Side-chain replacements in a minibinder against a bacterial universal stress protein

The binder covered a largely hydrophobic surface of a bacterial universal stress protein, made up of an exposed strand edge, the helices and loops beside it, and the amino terminus. The 86-residue minibinder laid its first helix across this surface and paired its third strand with the target's strand. All structures and binding outcomes described here were computed predictions, with nothing measured experimentally.

Target sequence: MFKIKNILLPTDLSPTSLSAADYAIELANQYKAKIHLLHVLEKTPPILAIRSLDLSQEKILKSFEEEGKKSLENAIKKIKKGKSEDIEIEPVLKKGNDYDEIVKYSKDHKIDLIVIATHGRTGLLHTLLGSVAEKVIRYAKCPVLVITPHKPRK

Starting binder sequence: SEEEAREARRAARLLMRVLNIWERFMNRVRRHPELRRALGYEGLGRLLARELRRAGFREVAVVDLPGKIKVAVDPPGATVYYVLDQ

Co-folded model of the target and the binder:
Amino acid sequence: MFKIKNILLPTDLSPTSLSAADYAIELANQYKAKIHLLHVLEKTPPILAIRSLDLSQEKILKSFEEEGKKSLENAIKKIKKGKSEDIEIEPVLKKGNDYDEIVKYSKDHKIDLIVIATHGRTGLLHTLLGSVAEKVIRYAKCPVLVITPHKPRK
Amino acid sequence: SEEEAREARRAARLLMRVLNIWERFMNRVRRHPELRRALGYEGLGRLLARELRRAGFREVAVVDLPGKIKVAVDPPGATVYYVLDQ
């Protein structure tokens, strides 16, 4: 009996990356699993912010962290809107390289399934075009569900 | 939207069928280690792909990666990749 206790849902908070949320919700309902909503912030601030080369770099980074936390909380509210099930969704904010942090988190927290959306074409007969999803598929030790928005297949 | 949620529910049910087939297959492999010795990971991937096709999943392929074999299933709206190194 395959058991899913922990589902990882990586997001850059775009509508495309959040399009996979309904799939994660339905799977979490069926398995009574917890969803880990993961957003990865870049360590290096935008170049315009870097040119302020003083204590303001720290303030800029803190502002990005606060914005990231707020955005994750808003995303959880959006994902849960209209849902009758009481699904546990844990917001997770990491700093670093996106696919590295996703794979590391999946190992460290015993993730049973990764659910990830892609911008590019996927499928068995089509080349995987998303660099984050491709790296996650390559290095993950658990199943990966890849969602391709706006391309239902019969 | 409600239509997107309905589509996600259908896709989740199909994915559960795939995961259940995979679990039963992997339990059989664990009980019969001679299968891995006789077939290797590639042979096991081909057997799993055949079982998935027999269950009605038409788009199934064996994906060979360095040091691992993955089996990909492309049900409507999603692609699932499995790891056979367990």
């Amino acid at each position: 009996m395959f058991k899913i206790k922990n589902i990882l849902l990586p997001t850059d908070l775009s509508p495309t990356s959040l399009s996979a949320a309904d799939y994660a919700i339905e799977l979490a309902n069926q398995y009574k699993a917890k969803i880990h909503l993961l957003h990865v912030l870049e360590k290096t601030p935008p170049i315009l912010a870097i040119r302020s080369l003083d204590l303001s770099q720290e303030k800029i980074l803190k502002s990005f962290e606060e914005e990231g936390k707020k955005s994750l909380e808003n995303a959880i509210k959006k994902i849960k809107k209209g849902k009758s099930e009481d699904i546990e969704i844990e917001p997770v904010l990491k700093k670093g390289n996106d696919y590295d942090e996703i794979v590391k988190y999946s190992k460290d927290h015993k993730i049973d399934l990764i659910v990830i959306a892609t911008h590019g074409r996927t499928g068995l007969l089509h080349t995987l075009l998303g660099s984050v999803a491709e790296k996650v598929i390559r290095y993950a030790k658990c199943p990966v569900l890849v969602i391709t928005p706006h391309k239902p297949r019969k | 939207s409600e239509e997107e949620a309905r589509e996600a529910r259908r896709a989740a049910r199909l994915l559960m069928r795939v995961l259940n087939i995979w679990e039963r297959f992997m339990n059989r492999v664990r009980r019969h280690p001679e299968l891995r010795r006789a077939l290797g990971y590639e042979g096991l991937g081909r057997l799993l792909a055949r079982e998935l096709r027999r269950a009605g999943f038409r788009e199934v392929a064996v994906v060979d990666l360095p040091g691992k074999i993955k089996v990909a299933v492309d049900p409507p709206g999603a692609t699932v990749y499995y790891v056979l190194d367990q």

Each round made replacements in the parent sequence, meaning the best binder up to that point, and was judged against it.

Round 1 made Val60Met in the first strand, where valine grazed the target's Leu124. Predicted binding was essentially unchanged, and the parent sequence was kept. Methionine found no steady contact, so its extra length apparently offered nothing.

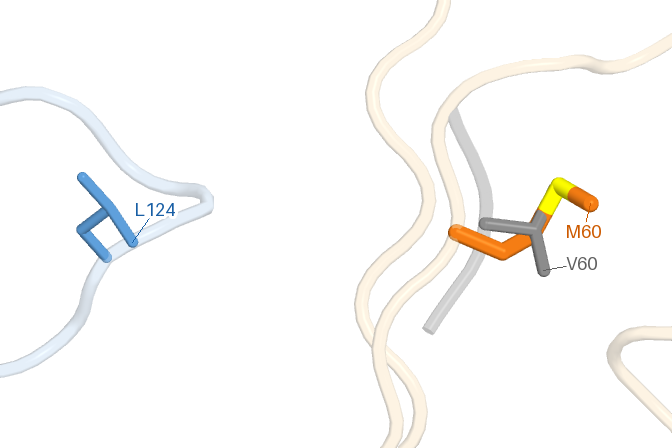
Val60Met beside target Leu124, with the old side chain in gray, the new one in orange and the target in blue. In every panel, a dashed line is a polar contact in that particular model; the text counts only contacts that most of the models share.

Round 2 combined Asn20Val/Glu23Met in the first helix. Asn20 had no steady contact, while Glu23 lay against target Met1 and Phe2 and hydrogen-bonded to their backbone. Predicted binding was far weaker, and the complex could not be modelled reliably. Losing those hydrogen bonds may have mattered, but neither replacement was tested alone.

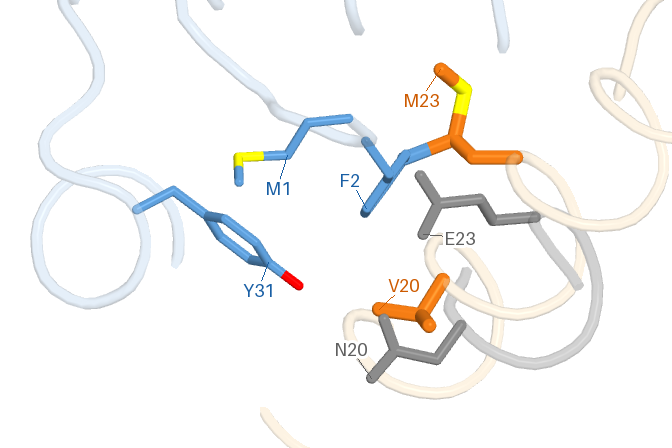
Asn20Val/Glu23Met near target Met1, Phe2 and Tyr31.

Round 3 tried Leu65Met/Tyr81Arg. Leu65, in the first strand, touched target Arg138; Tyr81, in the third, rested on target Ile137 and Val146 and paired its backbone with Val144. The variant underperformed in silico. Met65 still touched Arg138, but Arg81 bonded to the backbone of target Gly123 and took over the pairing with Val146 from binder Thr79. This suggested a shifted strand, though the two effects were not separated.

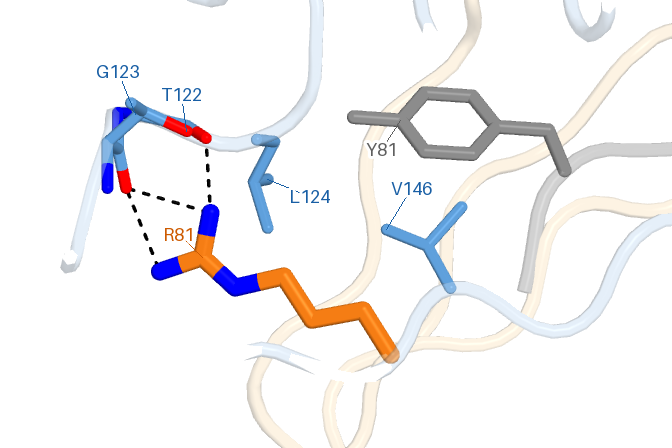
Tyr81Arg near target Gly123, Leu124 and Val146, with the old binder laid onto the new pose.

Round 4 introduced Ala12Glu/Val80Ala. Ala12, in the first helix, sat against target Leu27, and Val80, in the third strand, brushed target Val144 and Leu145. The pair was predicted to impair binding severely and gave no dependable bound structure. A charge forced against leucine was a plausible cause, although trimming Val80 may also have contributed.

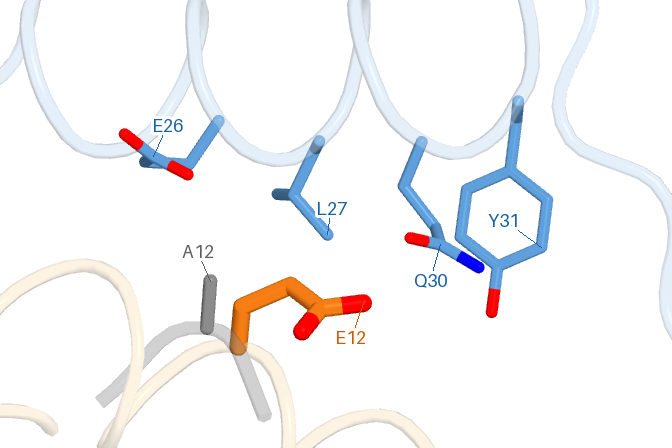
Ala12Glu among target Glu26, Leu27, Gln30 and Tyr31.

Round 5 made Glu59Asp, shortening a loop residue that leaned on target Leu124. The variant performed about as well in silico and was not adopted. Asp59 had no steady partner and binder Ala61 also left Leu124, so these contacts seemed dispensable here.

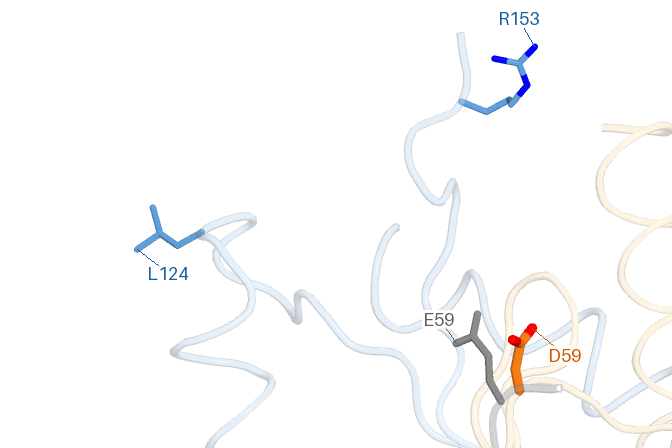
Glu59Asp with target Leu124 and Arg153.

Round 6 tested Val60Leu at the strand position that skimmed target Leu124. Predicted binding stayed about level, and valine was retained. Leucine made the same marginal contact, suggesting, as methionine had, little use for a larger hydrophobic group.

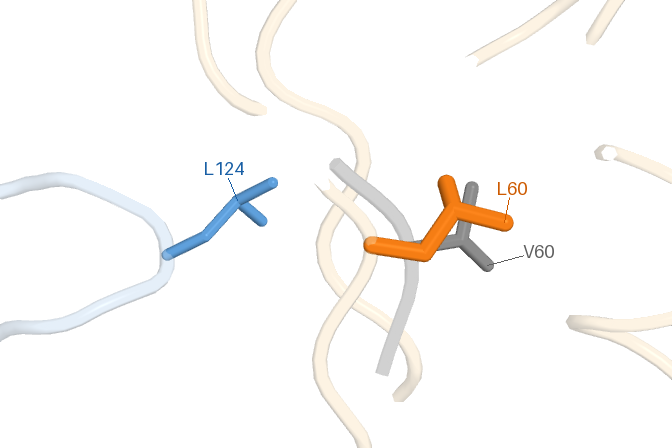
Val60Leu next to target Leu124.

Round 7 placed Val83Pro just beyond the third strand, where valine touched target Lys141. Predicted binding was stronger, and the variant became the parent sequence. Proline lay along target Lys141, Cys142 and Pro143, while binder Leu65, Lys68 and Val80 gained packing against target Ile137, Arg138 and Leu145, respectively. The ring probably held the end of the strand in a shape that fitted the target loop.

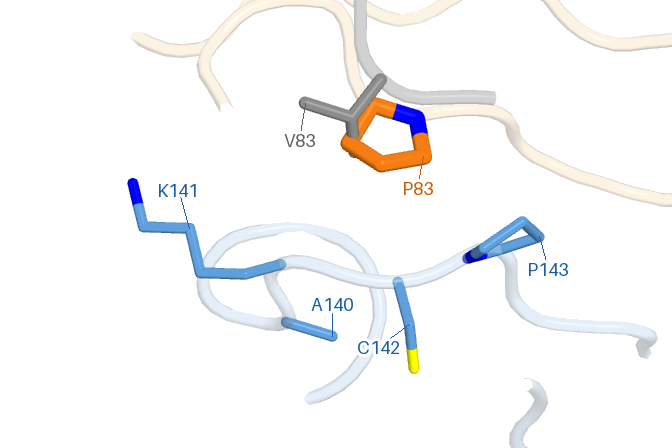
Val83Pro alongside target Ala140, Lys141, Cys142 and Pro143.

Round 8 paired Leu15Ile/Pro66Arg. Leu15, in the first helix, contacted target Leu27, and the loop residue Pro66 made a backbone hydrogen bond to target Arg138. The variant outperformed the parent sequence in silico, and both replacements were carried forward. Ile15 settled on target Leu145. Arg66 kept the backbone bond, lay against Arg138 and formed a salt bridge with target Glu134. Binder Leu65, Lys68 and Asp85 also added contacts. Either hydrophobic fit or charge pairing could have supplied the gain.

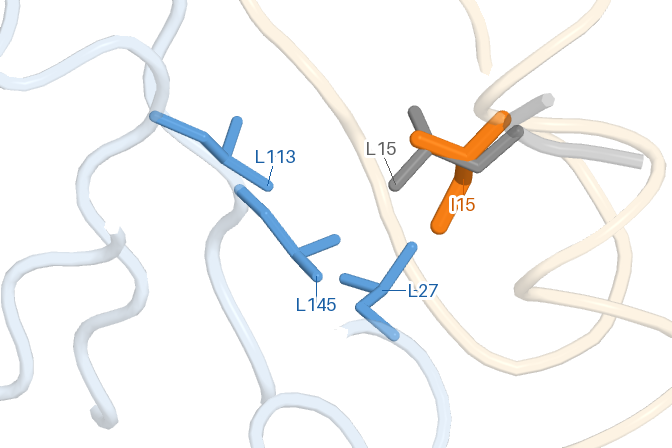
Leu15Ile with target Leu27, Leu113 and Leu145.

Round 9 made Arg66Trp, exchanging the arginine that engaged target Glu134 and Arg138. This was predicted to impair binding. Tryptophan touched both residues and preserved the backbone bond, but could not form the salt bridge, and binder Lys68 lost target Tyr139. Bulk apparently did not substitute for arginine's polar end.

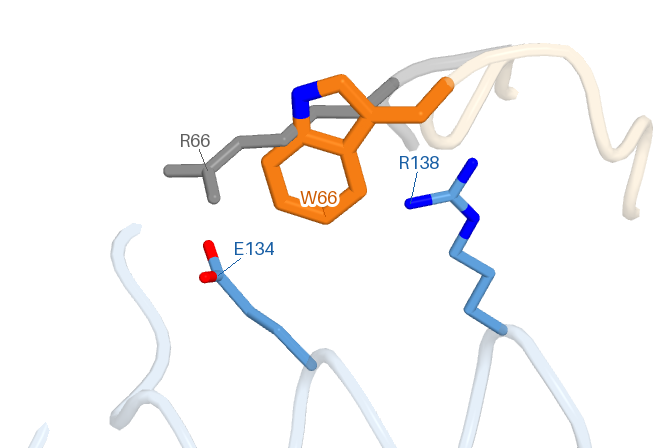
Arg66Trp beside target Glu134 and Arg138.

Round 10 tried Glu59Phe, where glutamate rested on target Leu124. Predicted binding was weaker. The ring only grazed Leu124, and new contacts from binder Glu4 and Asp74 to target His150 and Leu124 did not compensate. A nearby leucine evidently did not make this a hydrophobic pocket.

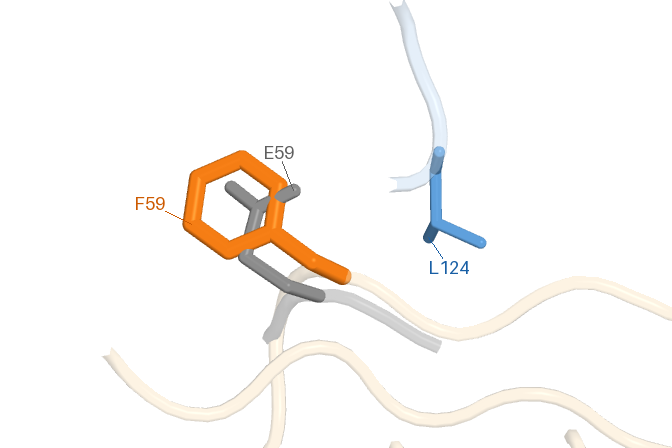
Glu59Phe near target Leu124.

Round 11 put Gly77Arg in the loop before the third strand, where the glycine backbone hydrogen-bonded to target Tyr23. The design underperformed in silico. That bond disappeared, and arginine made only glancing contact with target Tyr23, Thr148 and His150. The turn may have needed glycine's backbone freedom.

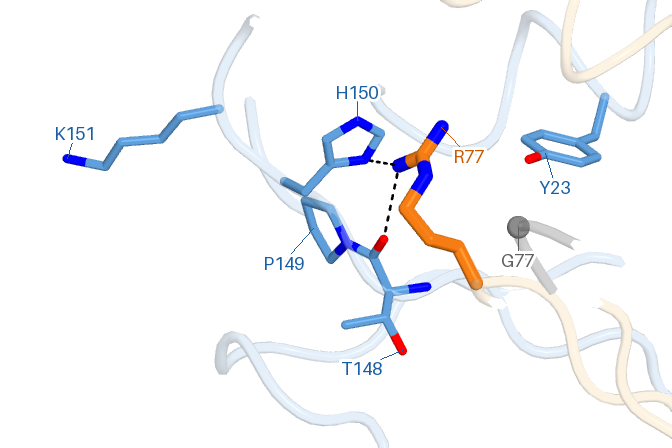
Gly77Arg among target Tyr23, Thr148, Pro149, His150 and Lys151.

Round 12 made Glu59Ala, truncating the glutamate beside target Leu124. Predicted binding was much weaker. Ala59 had no steady contact, binder Ala61 left Leu124, and binder Leu65 lost its packing on target Ile137 and its backbone bond to Arg138, although neighbors gained other contacts. Because aspartate had also lost Leu124 without penalty, albeit in an earlier parent sequence, negative charge may have mattered more than packing.

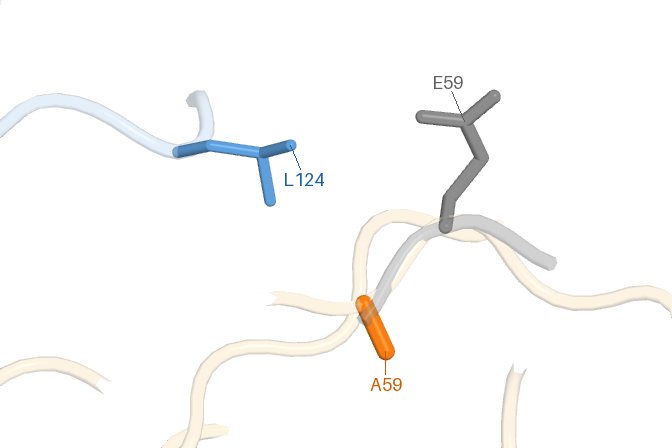
Glu59Ala with target Leu124.

Round 13 tested Leu65Ser. The leucine lay across target Ile137 and Arg138, with a backbone bond to the latter. The replacement was predicted to impair binding. Serine touched and hydrogen-bonded to Arg138 but no longer reached Ile137, suggesting that nonpolar coverage was worth more than a small polar contact.

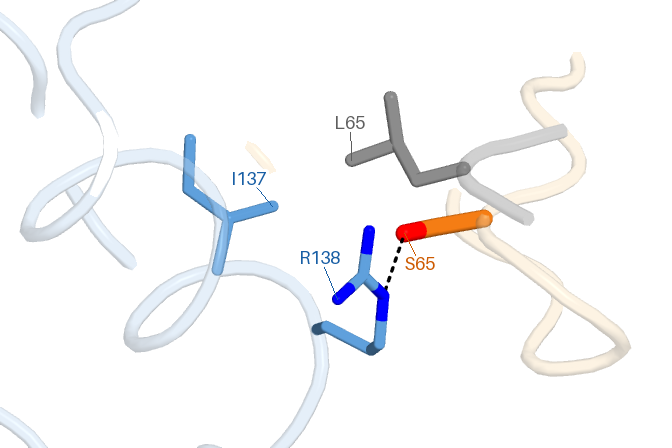
Leu65Ser next to target Ile137 and Arg138.

Round 14 introduced Leu19Trp in the first helix, where leucine contacted target Phe2 and Pro143. Predicted binding hardly moved, so leucine stayed. Tryptophan additionally reached target Lys3, Ile4 and Asp112, but binder Trp22 lost its packing on Phe2 and binder Glu23 its hydrogen bond there. Gains and losses may have cancelled.

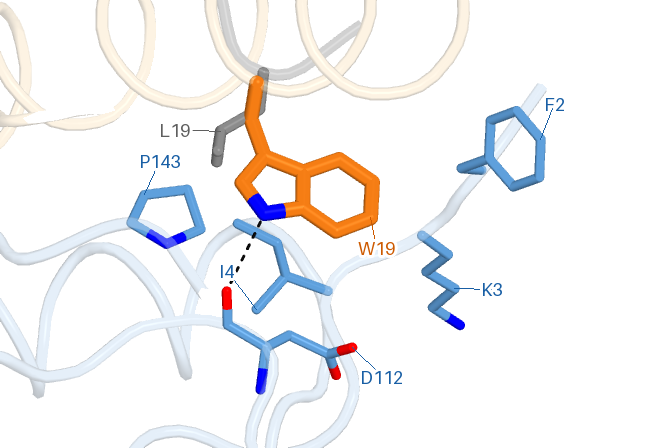
Leu19Trp among target Phe2, Lys3, Ile4, Asp112 and Pro143.

Round 15 combined Val60Glu/Arg66Lys. Val60 brushed target Leu124, while Arg66 held target Glu134 and Arg138. The variant underperformed by a wide margin in silico. Glu60 found no steady partner, and Lys66 sat near the like charge of Arg138 without a salt bridge. Binder Leu65 and Lys68 also lost contacts with Arg138. Repulsion was a possible cause, but the share owed to Glu60 remained unknown.

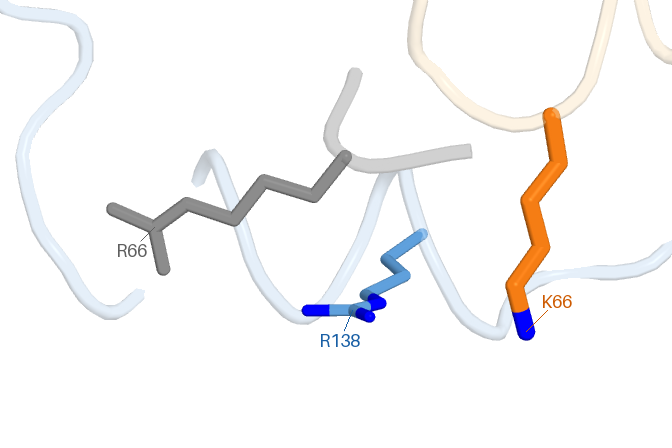
Arg66Lys near target Arg138, with the old binder laid onto the new pose.

Round 16 made Tyr81Phe, removing the hydroxyl from the ring on target Ile137 and Val146. The two designs were comparable in silico, and tyrosine remained. Phenylalanine preserved that packing and the backbone pairing with target Val144, so the hydroxyl appeared unnecessary.

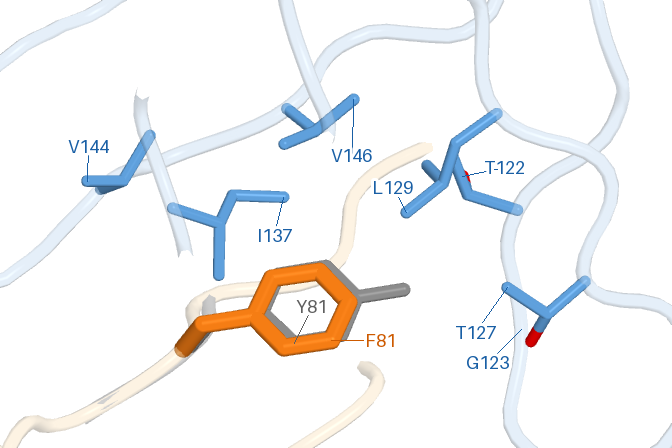
Tyr81Phe with target Leu129, Ile137, Val144 and Val146.

Round 17 tried Glu3Arg/Tyr81Asp. Glu3, early in the first helix, had no steady contact, whereas Tyr81 covered target Ile137 and Val146. Predicted binding was far weaker, and no reliable complex emerged. Exchanging the ring for a charge on a hydrophobic patch was the likelier cause, consistent with the arginine and phenylalanine variants, though it was not isolated.

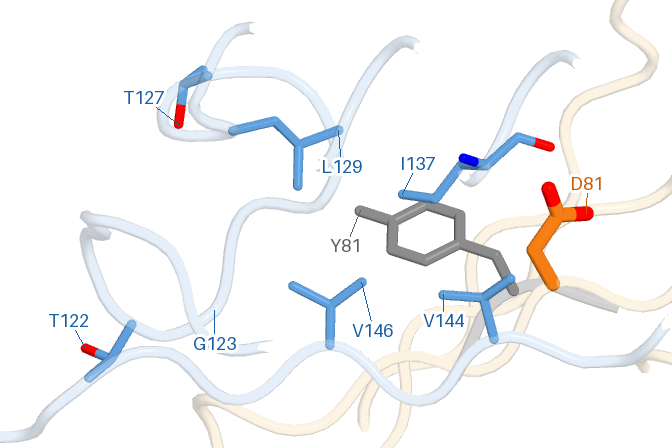
Tyr81Asp with target Leu129, Ile137, Val144 and Val146.

Round 18 made Tyr82Leu in the third strand, where tyrosine rested on target Pro143. The replacement was predicted to improve binding and was kept. Leucine touched the same proline, while binder Arg66 lost its backbone bond to target Arg138 and binder Val80 its packing on target Leu145. These contacts did not explain the gain.

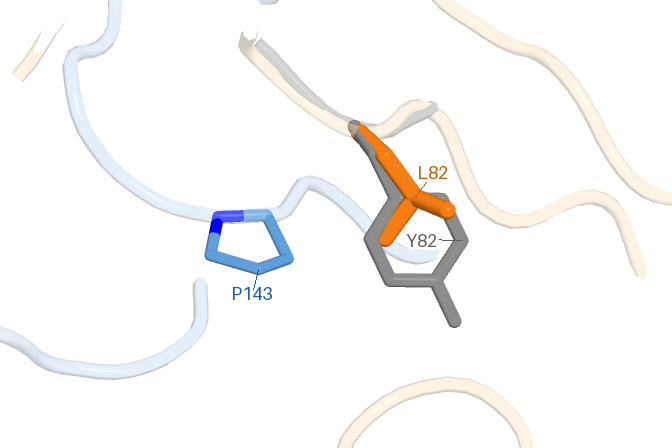
Tyr82Leu against target Pro143.

The best design overall carried Leu15Ile/Pro66Arg/Tyr82Leu/Val83Pro. Its predicted binding was far stronger than that of the starting binder, and its interface was modelled with confidence.

Final binder sequence: SEEEAREARRAARLIMRVLNIWERFMNRVRRHPELRRALGYEGLGRLLARELRRAGFREVAVVDLRGKIKVAVDPPGATVYLPLDQ

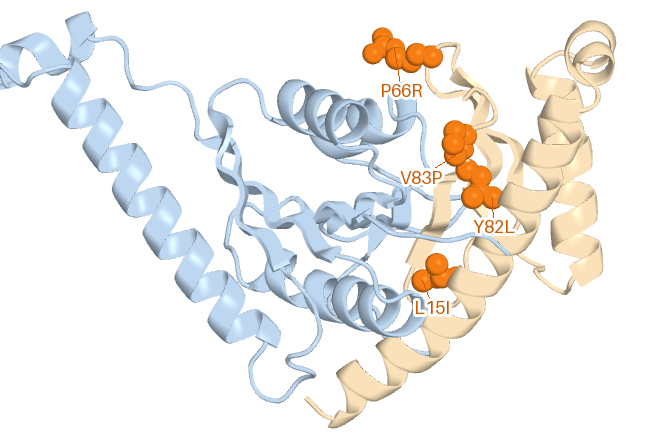
The whole final complex, with the target in pale blue, the binder in pale orange and the side chains of Leu15Ile/Pro66Arg/Tyr82Leu/Val83Pro as orange spheres.

The predictions favored a binder with a nonpolar helix face: small alanines at 8, 11 and 12 against target Tyr23 and Leu27, Ile15 against Leu27 and Leu145, and Leu19 and Trp22 over Phe2 and Pro143. Along the strand edge, they favored backbone pairing from binder positions 79 and 81, tyrosine or phenylalanine at 81, leucine at 82 and proline at 83. Around target Ile137 and Arg138, they preferred leucine at binder position 65 and arginine at 66, although the final model did not show the salt bridge to target Glu134. They also favored keeping binder Gly77 and an acidic residue at 59.

Extra bulk at binder positions 19 and 60 brought no predicted benefit. The changes to avoid were serine at 65, tryptophan at 66, arginine at 77 and nonpolar residues at 59. On the less certain evidence of paired replacements, the predictions also disfavored charges at 12 or 81, lysine at 66 together with glutamate at 60, and loss of the polar pair at 20 and 23.